Designing a nanobody against a bacteriocin-protection protein

The target is a bacterial bacteriocin-protection protein of the YdeI/OmpD-associated family, and the binder is a nanobody. The site poses a mixed chemical problem. Target lysines 39, 40 and 178 bring positive charge, while Tyr37, Tyr49, Tyr74, Phe184 and Trp191 offer aromatic surface. Between them, a loop around Gly185 and Gly186 exposes backbone that can form hydrogen bonds. A binder has to satisfy charge, grease and bare backbone at once.

Every structure here is modelled, and every verdict on binding is a prediction drawn from that modelled interface, not a measurement. Residues are numbered sequentially along each chain shown, not by an antibody scheme. Each round is compared with the reference, meaning the best design so far.

Target sequence: MRHNLDEARLLYVTNRDDWRNWLEQHYRSEREVWLVYYKKHTGKLRISYNDAVEEALCFGWIDSIVKSIDGDSYAQRFSVRNPKTAYSQANKERLKALIQQGKVVEEVLVTLGNLAEEQFEIPSDILEALKANAKAWENFQELSEPYIRVRIAFIAAARKRPAEFEKRLRYFIEMTEKNKRFGFGGIEKVWESPSPSSLVP

Starting nanobody, the first reference: QVQLQESGGGLVEAGGSLRLSCLGSGLIGIIVEMGWFRQAPGKEREFVASIIIVDEDTNYADSVKGRFTISRDNAKNTVYLQMSSLKPEDTAVYYCAGMNSDAEDVWGQGTQVTVSS

Modelled complex:
């Protein structure tokens, strides 16, 4: 086996409650653990990736890399979050929902400040480009606020690379015009919900 | 950085089969979801299929359900799209894409699939 992992650092759980129980007992004393994911052909149960990420965030932990263990399994690394690193917009959206569910432990909650009250402003150039395409603008207003924030943050992240910024913005407008979600339908499920737009024009 | 490279495109007769491959390189371990998109001439890019790497949860566009299968080979950092019962309407450039846990994506260059009637 070439995965270079200590067997003491591997953990197999099949549901979010067992993973949460481990985190409750160990999140302050351990710095990392690798969750074992058996492949579908084995018939063994697996915790969903989205559930694993959500529970980790509740305890100030994050996912990072995945490695193959062997022909039957993967290992997904989870570790203590670096407090010097800002939360991504995707993780902010996950945390907002988890706070509403009362799942975020107190030690983490006090580090988040006023996350629920944090203002999100769409940069004016992005907003103007959306408004310039009437159908995209119409469909945009039907998108969920979490989805909007994650997509706009992704576009804005390329601002220092003008050609990449333009590509991301154009693609988002094209998909929105066609009322098609940008996304793969996997990890984005957690913030995809049909709802009227709450953004004021 | 993550690099994605598609291969396996080509010309195939209607009713035939074709297997596309997407090889990932660089910091591929940060990619949590992989997918396939396609763009026909004069049309917009559309979603085809996706897979969450570790739990193998899959999604398919309605137009390809039952005909296309997304899968992965751990040893090669490769994701596949097995296409069967191909129709002329499946003619397109097929793109591989990856997404990290922050919902940031990366794209390959694309591979042409042409289905003759």
């Amino acid at each position: 086996m070439r995965h270079n992992l200590d067997e003491a650092r591997l953990l197999y759980v099949t549901n979010r409650d067992d993973w949460r129980n481990w985190l409750e007992q160990h999140y302050r004393s351990e710095r990392e653990v690798w969750l074992v994911y058996y492949k579908k052909h084995t018939g063994k149960l697996r915790i969903s990736y989205n559930d694993a990420v959500e529970e980790a965030l509740c305890f100030g932990w994050i996912d990072s890399i995945v490695k193959s263990i062997d022909g039957d399994s993967y290992a997904q690394r989870f570790s203590v979050r670096n407090p010097k690193t800002a939360y991504s917009q995707a993780n902010k959206e996950r945390l907002k929902a988890l706070i509403q569910q009362g799942k975020v432990v107190e030690e983490v909650l006090v580090t988040l400040g006023n996350l629920a009250e944090e203002q999100f402003e769409i940069p004016s150039d992005i907003l103007e480009a959306l408004k310039a395409n009437a159908k995209a603008w119409e469909n945009f207003q039907e998108l969920s606020e979490p989805y909007i924030r994650v997509r706009i943050a992704f576009i804005a992240a390329a601002r220092k690379r003008p050609a990449e910024f333009e590509k991301r913005l154009r693609y988002f407008i094209e998909m929105t015009e066609k009322n098609k979600r940008f996304g793969f339908g996997g990890i984005e499920k957690v913030w995809e919900s049909p709802s009227p737009s709450s953004l004021v024009p | 950085q993550v690099q994605l490279q598609e291969s396996g495109g080509g010309l195939v007769e209607a009713g035939g089969s074709l297997r596309l491959s997407c090889l990932g390189s660089g910091l591929i371990g940060i990619i949590v979801e992989m997918g396939w998109f396609r763009q026909a001439p004069g049309k917009e890019r559309e979603f085809v299929a996706s897979i969450i790497i570790v739990d193998e949860d899959t999604n398919y566009a309605d137009s390809v359900k039952g005909r296309f299968t997304i899968s992965r080979d751990n040893a090669k950092n490769t994701v596949y799209l097995q296409m069967s019962s191909l129709k002329p309407e499946d003619t397109a450039v097929y793109y591989c894409a990856g997404m990290n846990s922050d919902a940031e994506d990366v794209w390959g260059q694309g591979t042409q699939v042409t289905v003759s009637s």

1. Q: What happens when G29S in CDR1 and E56D in CDR2 are joined by two CDR3 mutations, giving G29S+E56D+D102G+D105P? A: The design is less likely to bind, by the model, and the reference stays. Glu56 lies along target Lys39 and Lys40; the shorter Asp56 keeps Lys40 and gains a salt bridge with Arg46, but loses Lys39. Gly102 no longer has the side chain that hydrogen-bonds target Ser88, while Pro105 still packs on Phe154 and Phe182. Losing polar contacts may explain the drop, though the four mutations cannot be separated.

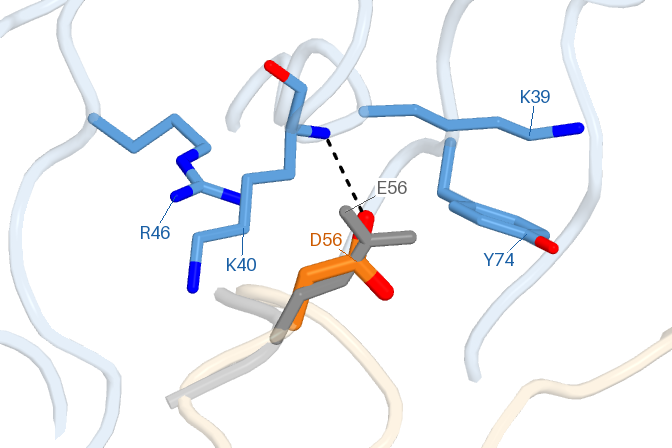
E56D beside target Lys39, Lys40, Arg46 and Tyr74, with the old side chain gray, the new one orange and the target's residues blue. Here and below, any dashes link polar atoms that lie close in one sampled model; the text counts only contacts that most of the models share.

2. Q: Does a small change in each of two loops matter, with G29S in CDR1 and I53V in CDR2? A: By the model, binding is about as likely as before, and the reference is kept. Ser29 holds the backbone hydrogen bond to target Val66 and adds packing on Ile65. Val53, like Ile53, only grazes Val66 and Tyr74. Both swaps are modest in size, which fits the flat result, even though binder Glu44 loses its salt bridge with target Lys178.

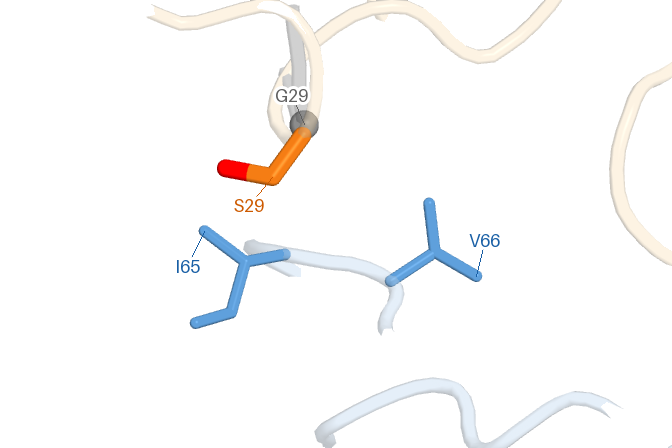
G29S beside target Ile65 and Val66.

3. Q: How does the nanobody respond to I30T+I52V+D55N+S101D, spread over all three CDRs? A: It becomes far less likely to bind, by the model, so the reference is unchanged. In the reference, Ile52 packs on target Tyr49 and Gly186, Asp55 bonds with Arg46 and Tyr49, and Ser101 bonds with Arg94 through its backbone. With the mutations, the model can no longer place the binder with confidence, so there are no new contacts to interpret and no single mutation to blame.

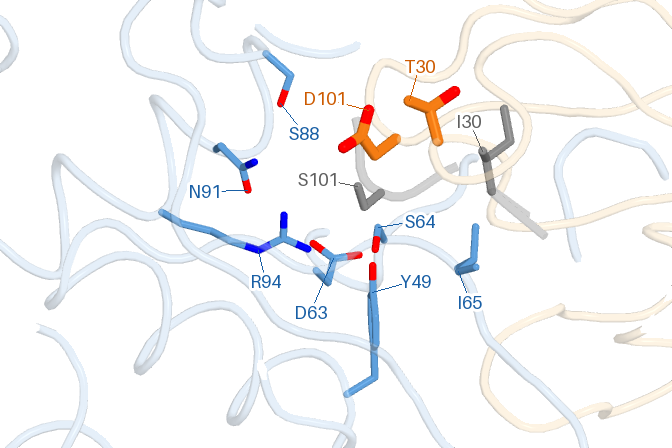
S101D and I30T, with target Tyr49, Asp63, Ser64, Ile65, Ser88, Asn91 and Arg94.

4. Q: What do M34L, at the end of CDR1, and G98P, early in CDR3, do together? A: Binding is far less likely, by the model, and the reference stands. Met34 and Gly98 make only marginal contact with target Phe184, yet the mutated binder settles in a different pose where neither position has a steady partner. Proline is more rigid than glycine, so an altered CDR3 is a plausible cause, but M34L came along too.

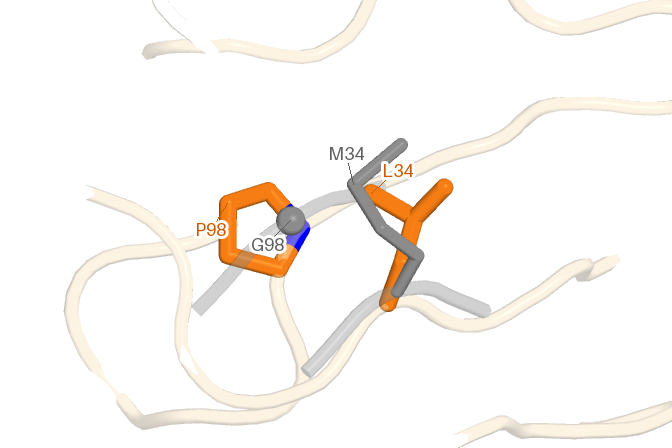
M34L and G98P, with the old binder laid onto the new pose and no target residue close enough to be drawn.

5. Q: Can bulkier side chains serve at two loop positions, as in G29V+V54Y? A: The pair is less likely to bind, by the model; the reference remains. Tyr54 swaps packing on target Tyr37 for packing on Tyr74, and adds hydrogen bonds to Arg46, Tyr74 and Gln76. Elsewhere, the backbone bond from position 29 to Val66 disappears, as does the bond from binder Ser50 to the backbone of Phe184. The larger residues may gain locally at the expense of their neighbors.

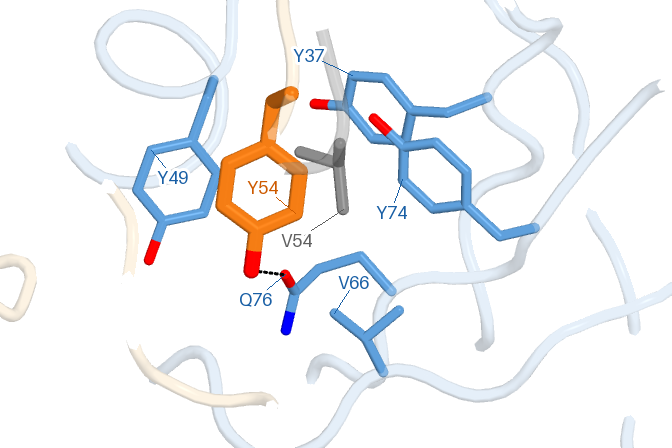
V54Y beside target Tyr37, Tyr49, Val66, Tyr74 and Gln76.

6. Q: What follows from E33Y in CDR1, D55Y and N59P in CDR2, and A103L in CDR3? A: E33Y+D55Y+N59P+A103L is less likely to bind, by the model, and is not carried forward. Tyr33 still packs on target Phe184 but loses Glu33's bonds to the backbone of Gly186 and Ile187. Tyr55 drops a backbone bond to Arg46, and Pro59 has no steady contact where Asn59 bonded to Gly185. Leu103 does gain packing on Val150. The lost hydrogen bonds probably outweigh that gain.

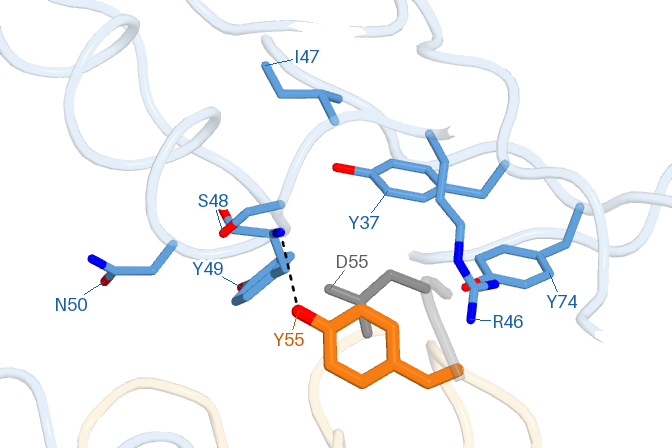
D55Y beside target Tyr37, Arg46, Ile47, Ser48, Tyr49, Asn50 and Tyr74.

7. Q: How does E33D+S50R+I52V+N100D, touching all three CDRs, fare? A: It is far less likely to bind, by the model, and the reference holds. Glu33 and Ser50 normally bond with the backbone of the target's 184 to 187 stretch, with Ile52 packing nearby. After the change, the binder has no trustworthy placement. Arg50 is much larger than serine and charged, which may not suit that spot, but the contacts cannot settle the matter.

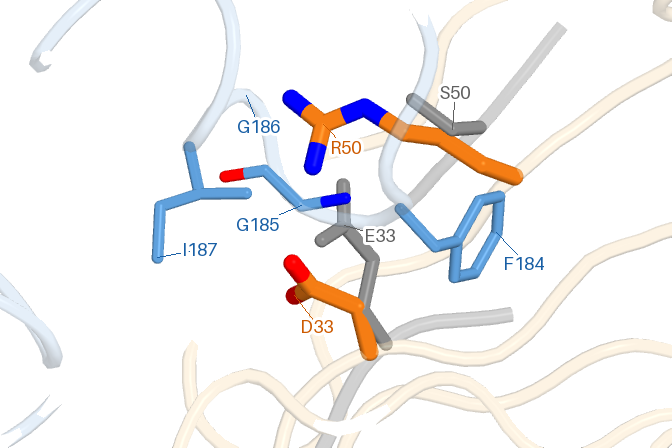
E33D and S50R beside target Phe184, Gly185, Gly186 and Ile187.

8. Q: Would larger polar side chains work in S50H, in CDR2, and S101N, in CDR3? A: The result is less likely to bind, by the model, leaving the reference in place. Locally this is surprising: His50 keeps the packing and hydrogen bond at target Phe184, and Asn101 adds side-chain bonds to Asp63 and Arg94. Binder Gly29 loses its bond to Val66, and Met99 its packing on Glu188. Those losses are modest, and the contacts do not fully explain the decline.

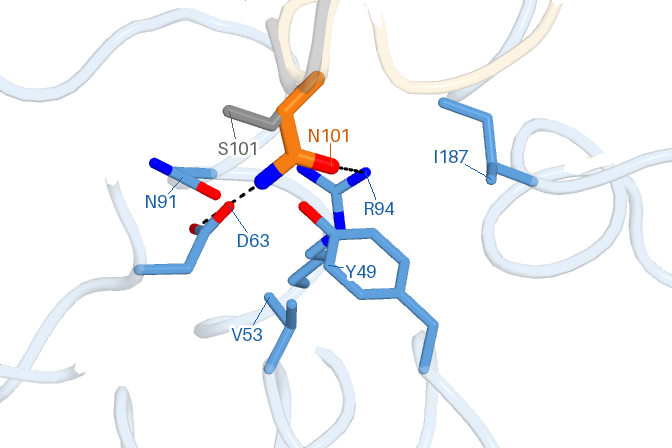
S101N, with target Tyr49, Val53, Asp63, Asn91, Arg94 and Ile187.

9. Q: What if two polar CDR2 residues turn greasy, through E56F+N59L? A: Binding becomes less likely, by the model, and the reference persists. Phe56 packs on target Lys39 and Tyr74 but gives up Glu56's hydrogen bonds with Lys40. Leu59 packs on Gly185 yet cannot form the bond Asn59 made to its backbone. Nonpolar side chains seem a poor trade here, though the two were not tested apart.

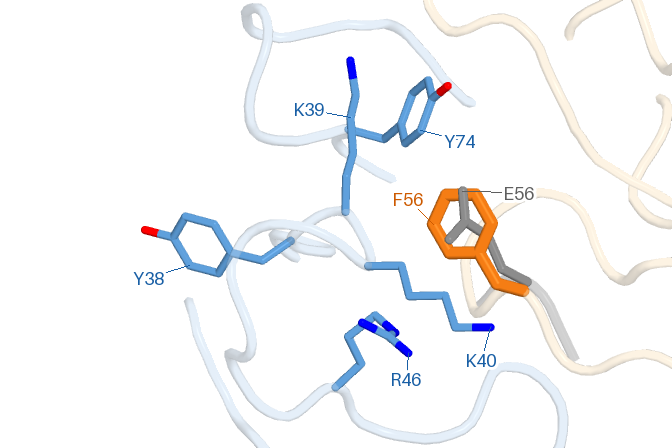
E56F beside target Tyr38, Lys39, Lys40, Arg46 and Tyr74.

10. Q: What does V54T+E56Y in CDR2 with G98S+D102E in CDR3 bring? A: This design is far less likely to bind, by the model, and the reference is retained. The pose shifts. Thr54 and Tyr56 are left with marginal contacts where Val54 packed on target Tyr37, Tyr49 and Val66 and Glu56 held Lys40. Glu102 keeps its bond to Ser88 but not the packing. Binder Glu44 now sits near target Glu177, a likely repulsion between like charges.

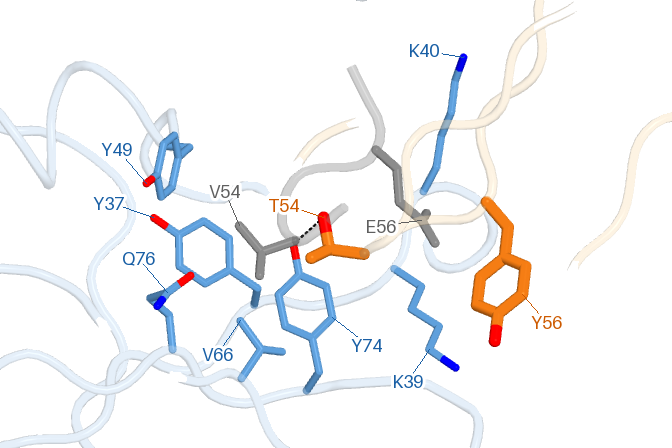
V54T and E56Y, with target Tyr37, Lys39, Lys40, Tyr49, Val66, Tyr74 and Gln76.

11. Q: What if two acids become their neutral amides, E33Q in CDR1 and D102N in CDR3? A: The pair is more likely to bind, by the model, and becomes the new reference. Gln33 keeps the bond to the backbone of target Ile187 and adds one to the side chain of Glu188. Asn102 preserves both the bond and the packing at Ser88. Removing negative charge near Glu188 plausibly helps, though D102N may contribute as well.

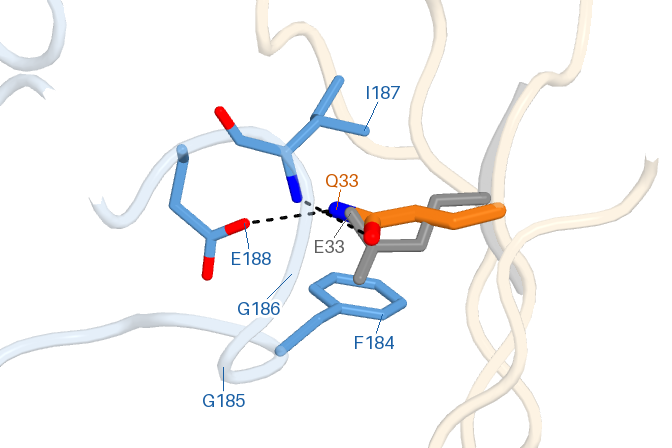
E33Q beside target Phe184, Gly185, Gly186, Ile187 and Glu188.

12. Q: Starting from that reference, what do I53V+D55E in CDR2 and A103F+D105P in CDR3 do? A: Binding is again more likely, by the model, and all four mutations are carried forward. Phe103 packs on target Ala90, Arg94, Val150, Ile187, Glu188 and Trp191, where Ala103 reached only Trp191, and its backbone bond to Arg151 survives. Glu55 keeps its bonds to Arg46 and Tyr49. Pro105 loses a salt bridge with Arg151 but still packs on Phe154 and Phe182. The large aromatic surface at 103 is the likeliest source of the gain, not a proven one.

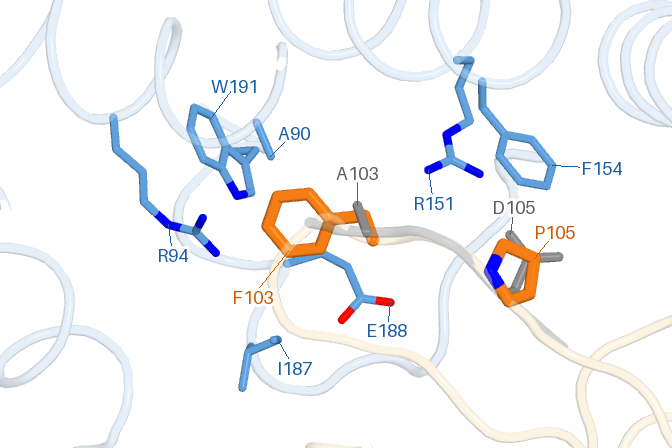
A103F and D105P, with target Ala90, Arg94, Arg151, Phe154, Ile187, Glu188 and Trp191.

13. Q: How does the new reference take Q33E, a return to the original residue, alongside F103L? A: It is less likely to bind, by the model, so Gln33 and Phe103 stay. Glu33 loses the hydrogen bond to target Glu188, and Leu103 no longer packs on Ala90 or Arg94. Both the restored negative charge and the smaller side chain could weaken the fit, and this round cannot apportion the loss.

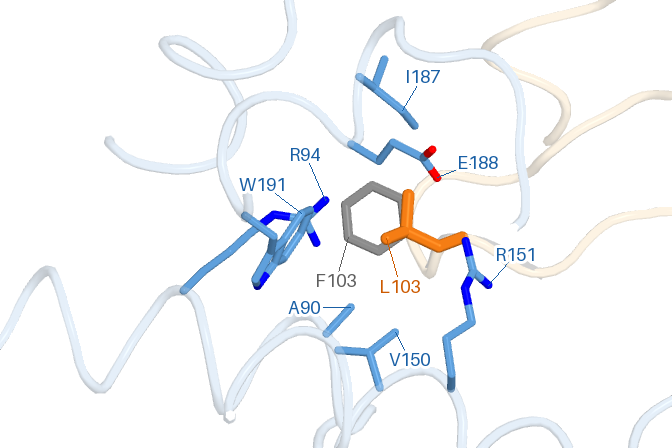
F103L beside target Ala90, Arg94, Val150, Arg151, Ile187, Glu188 and Trp191.

14. Q: What if CDR2 gains a little bulk and CDR3 loses a whole side chain, in V54I+F103G? A: The model makes binding far less likely, and the reference is untouched. Ile54 keeps all of Val54's packing and adds target Tyr74. Gly103 keeps only the backbone bond to Arg151; the packing across six target residues is gone. That missing aromatic surface is the probable reason, although V54I was not tested alone.

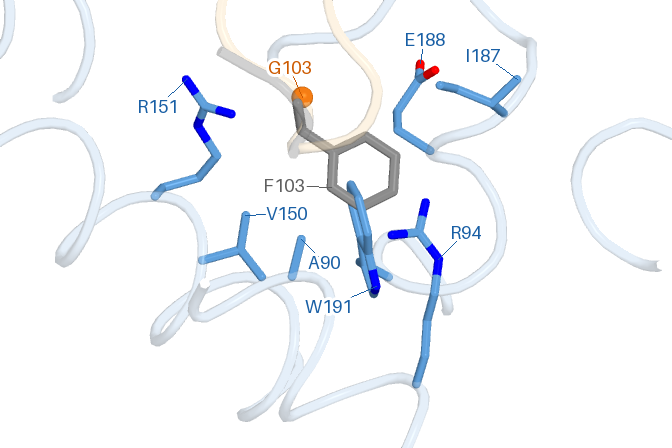
F103G beside target Ala90, Arg94, Val150, Arg151, Ile187, Glu188 and Trp191.

15. Q: Can an aromatic ring stand in at position 33 while CDR2 loses an acid, as in Q33Y+D57Q? A: That combination is less likely to bind, by the model, and the reference stays put. Tyr33 packs on target Phe184 and Ile187 but makes none of Gln33's hydrogen bonds to Gly186, Ile187 and Glu188. Gln57, being neutral, cannot keep Asp57's salt bridge with Lys40. Either loss could account for the result.

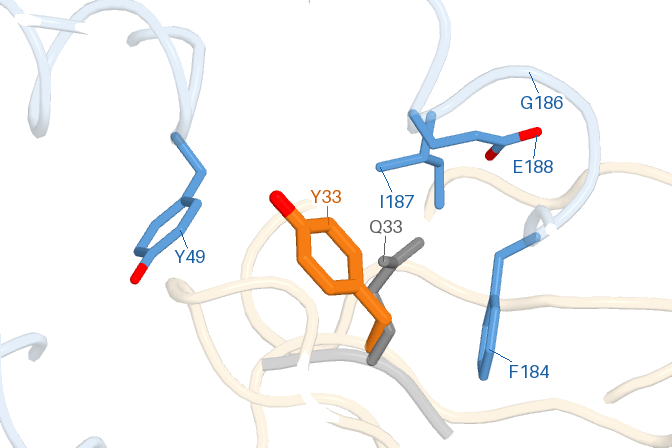
Q33Y beside target Tyr49, Phe184, Gly186, Ile187 and Glu188.

16. Q: What do N59Q in CDR2 and F103Y in CDR3 change? A: Very little: the design is about as likely to bind, by the model, and the reference is not replaced. Tyr103 keeps all of Phe103's packing and adds hydrogen bonds to target Arg94 and Trp191. Gln59 still packs on Gly185 but loses the bond to its backbone. A gain and a loss may cancel, or neither may matter much.

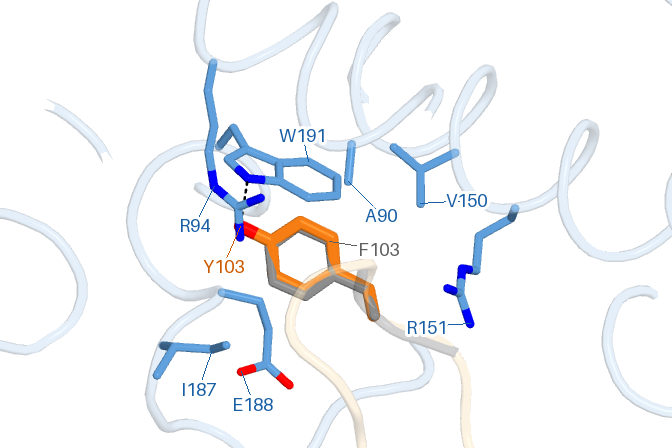
F103Y beside target Ala90, Arg94, Val150, Arg151, Ile187, Glu188 and Trp191.

The best design overall is therefore the one from round 12, carrying E33Q, I53V, D55E, D102N, A103F and D105P. By the model, it is far more likely to bind than the starting nanobody.

Final nanobody: QVQLQESGGGLVEAGGSLRLSCLGSGLIGIIVQMGWFRQAPGKEREFVASIIVVEEDTNYADSVKGRFTISRDNAKNTVYLQMSSLKPEDTAVYYCAGMNSNFEPVWGQGTQVTVSS

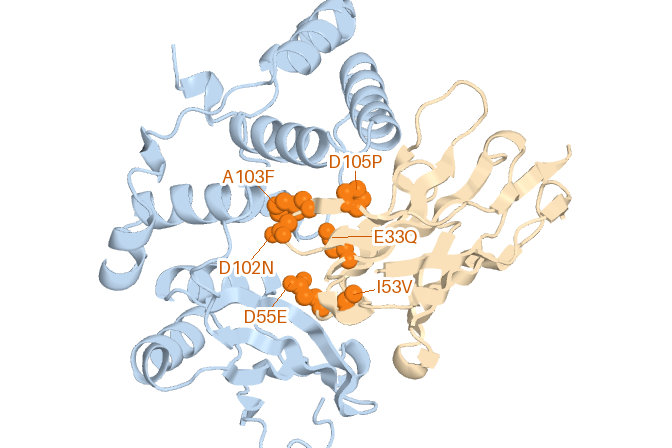
The whole final complex, with the target pale blue, the binder pale orange and the side chains that differ from the start shown as orange spheres.

What does this target want from a binder? The predictions favor a large aromatic residue at position 103, where Phe and Tyr do about equally well against the patch around Val150, Ile187 and Trp191, while rounds with Leu or Gly fare worse. At position 33 they favor Gln, a neutral side chain that can hydrogen-bond with the 186 to 188 stretch; Glu, Asp and Tyr all appear in weaker designs.

In CDR2, the pattern is greasy at 54 and polar around it. Val54 suits the pocket of Tyr37, Tyr49 and Val66, and rounds with Tyr or Thr there decline. An acid at 55 and Glu at 56 suit the neighborhood of Arg46 and the lysines, and Asp57 adds a salt bridge with Lys40. Ser50 and a polar amide at 59 serve the backbone near Phe184 and Gly185. In CDR3, Asn102 reaches Ser88, and Pro105 is compatible with the best design, though it also appears in a weaker one.

What to avoid, as far as these predictions go, is trading hydrogen bonds for grease at 56 and 59, placing extra negative charge near Glu188, and disturbing Gly98, since both rounds that changed it fell sharply. Most mutations were tested in company, so these are leanings to test one at a time, not settled rules.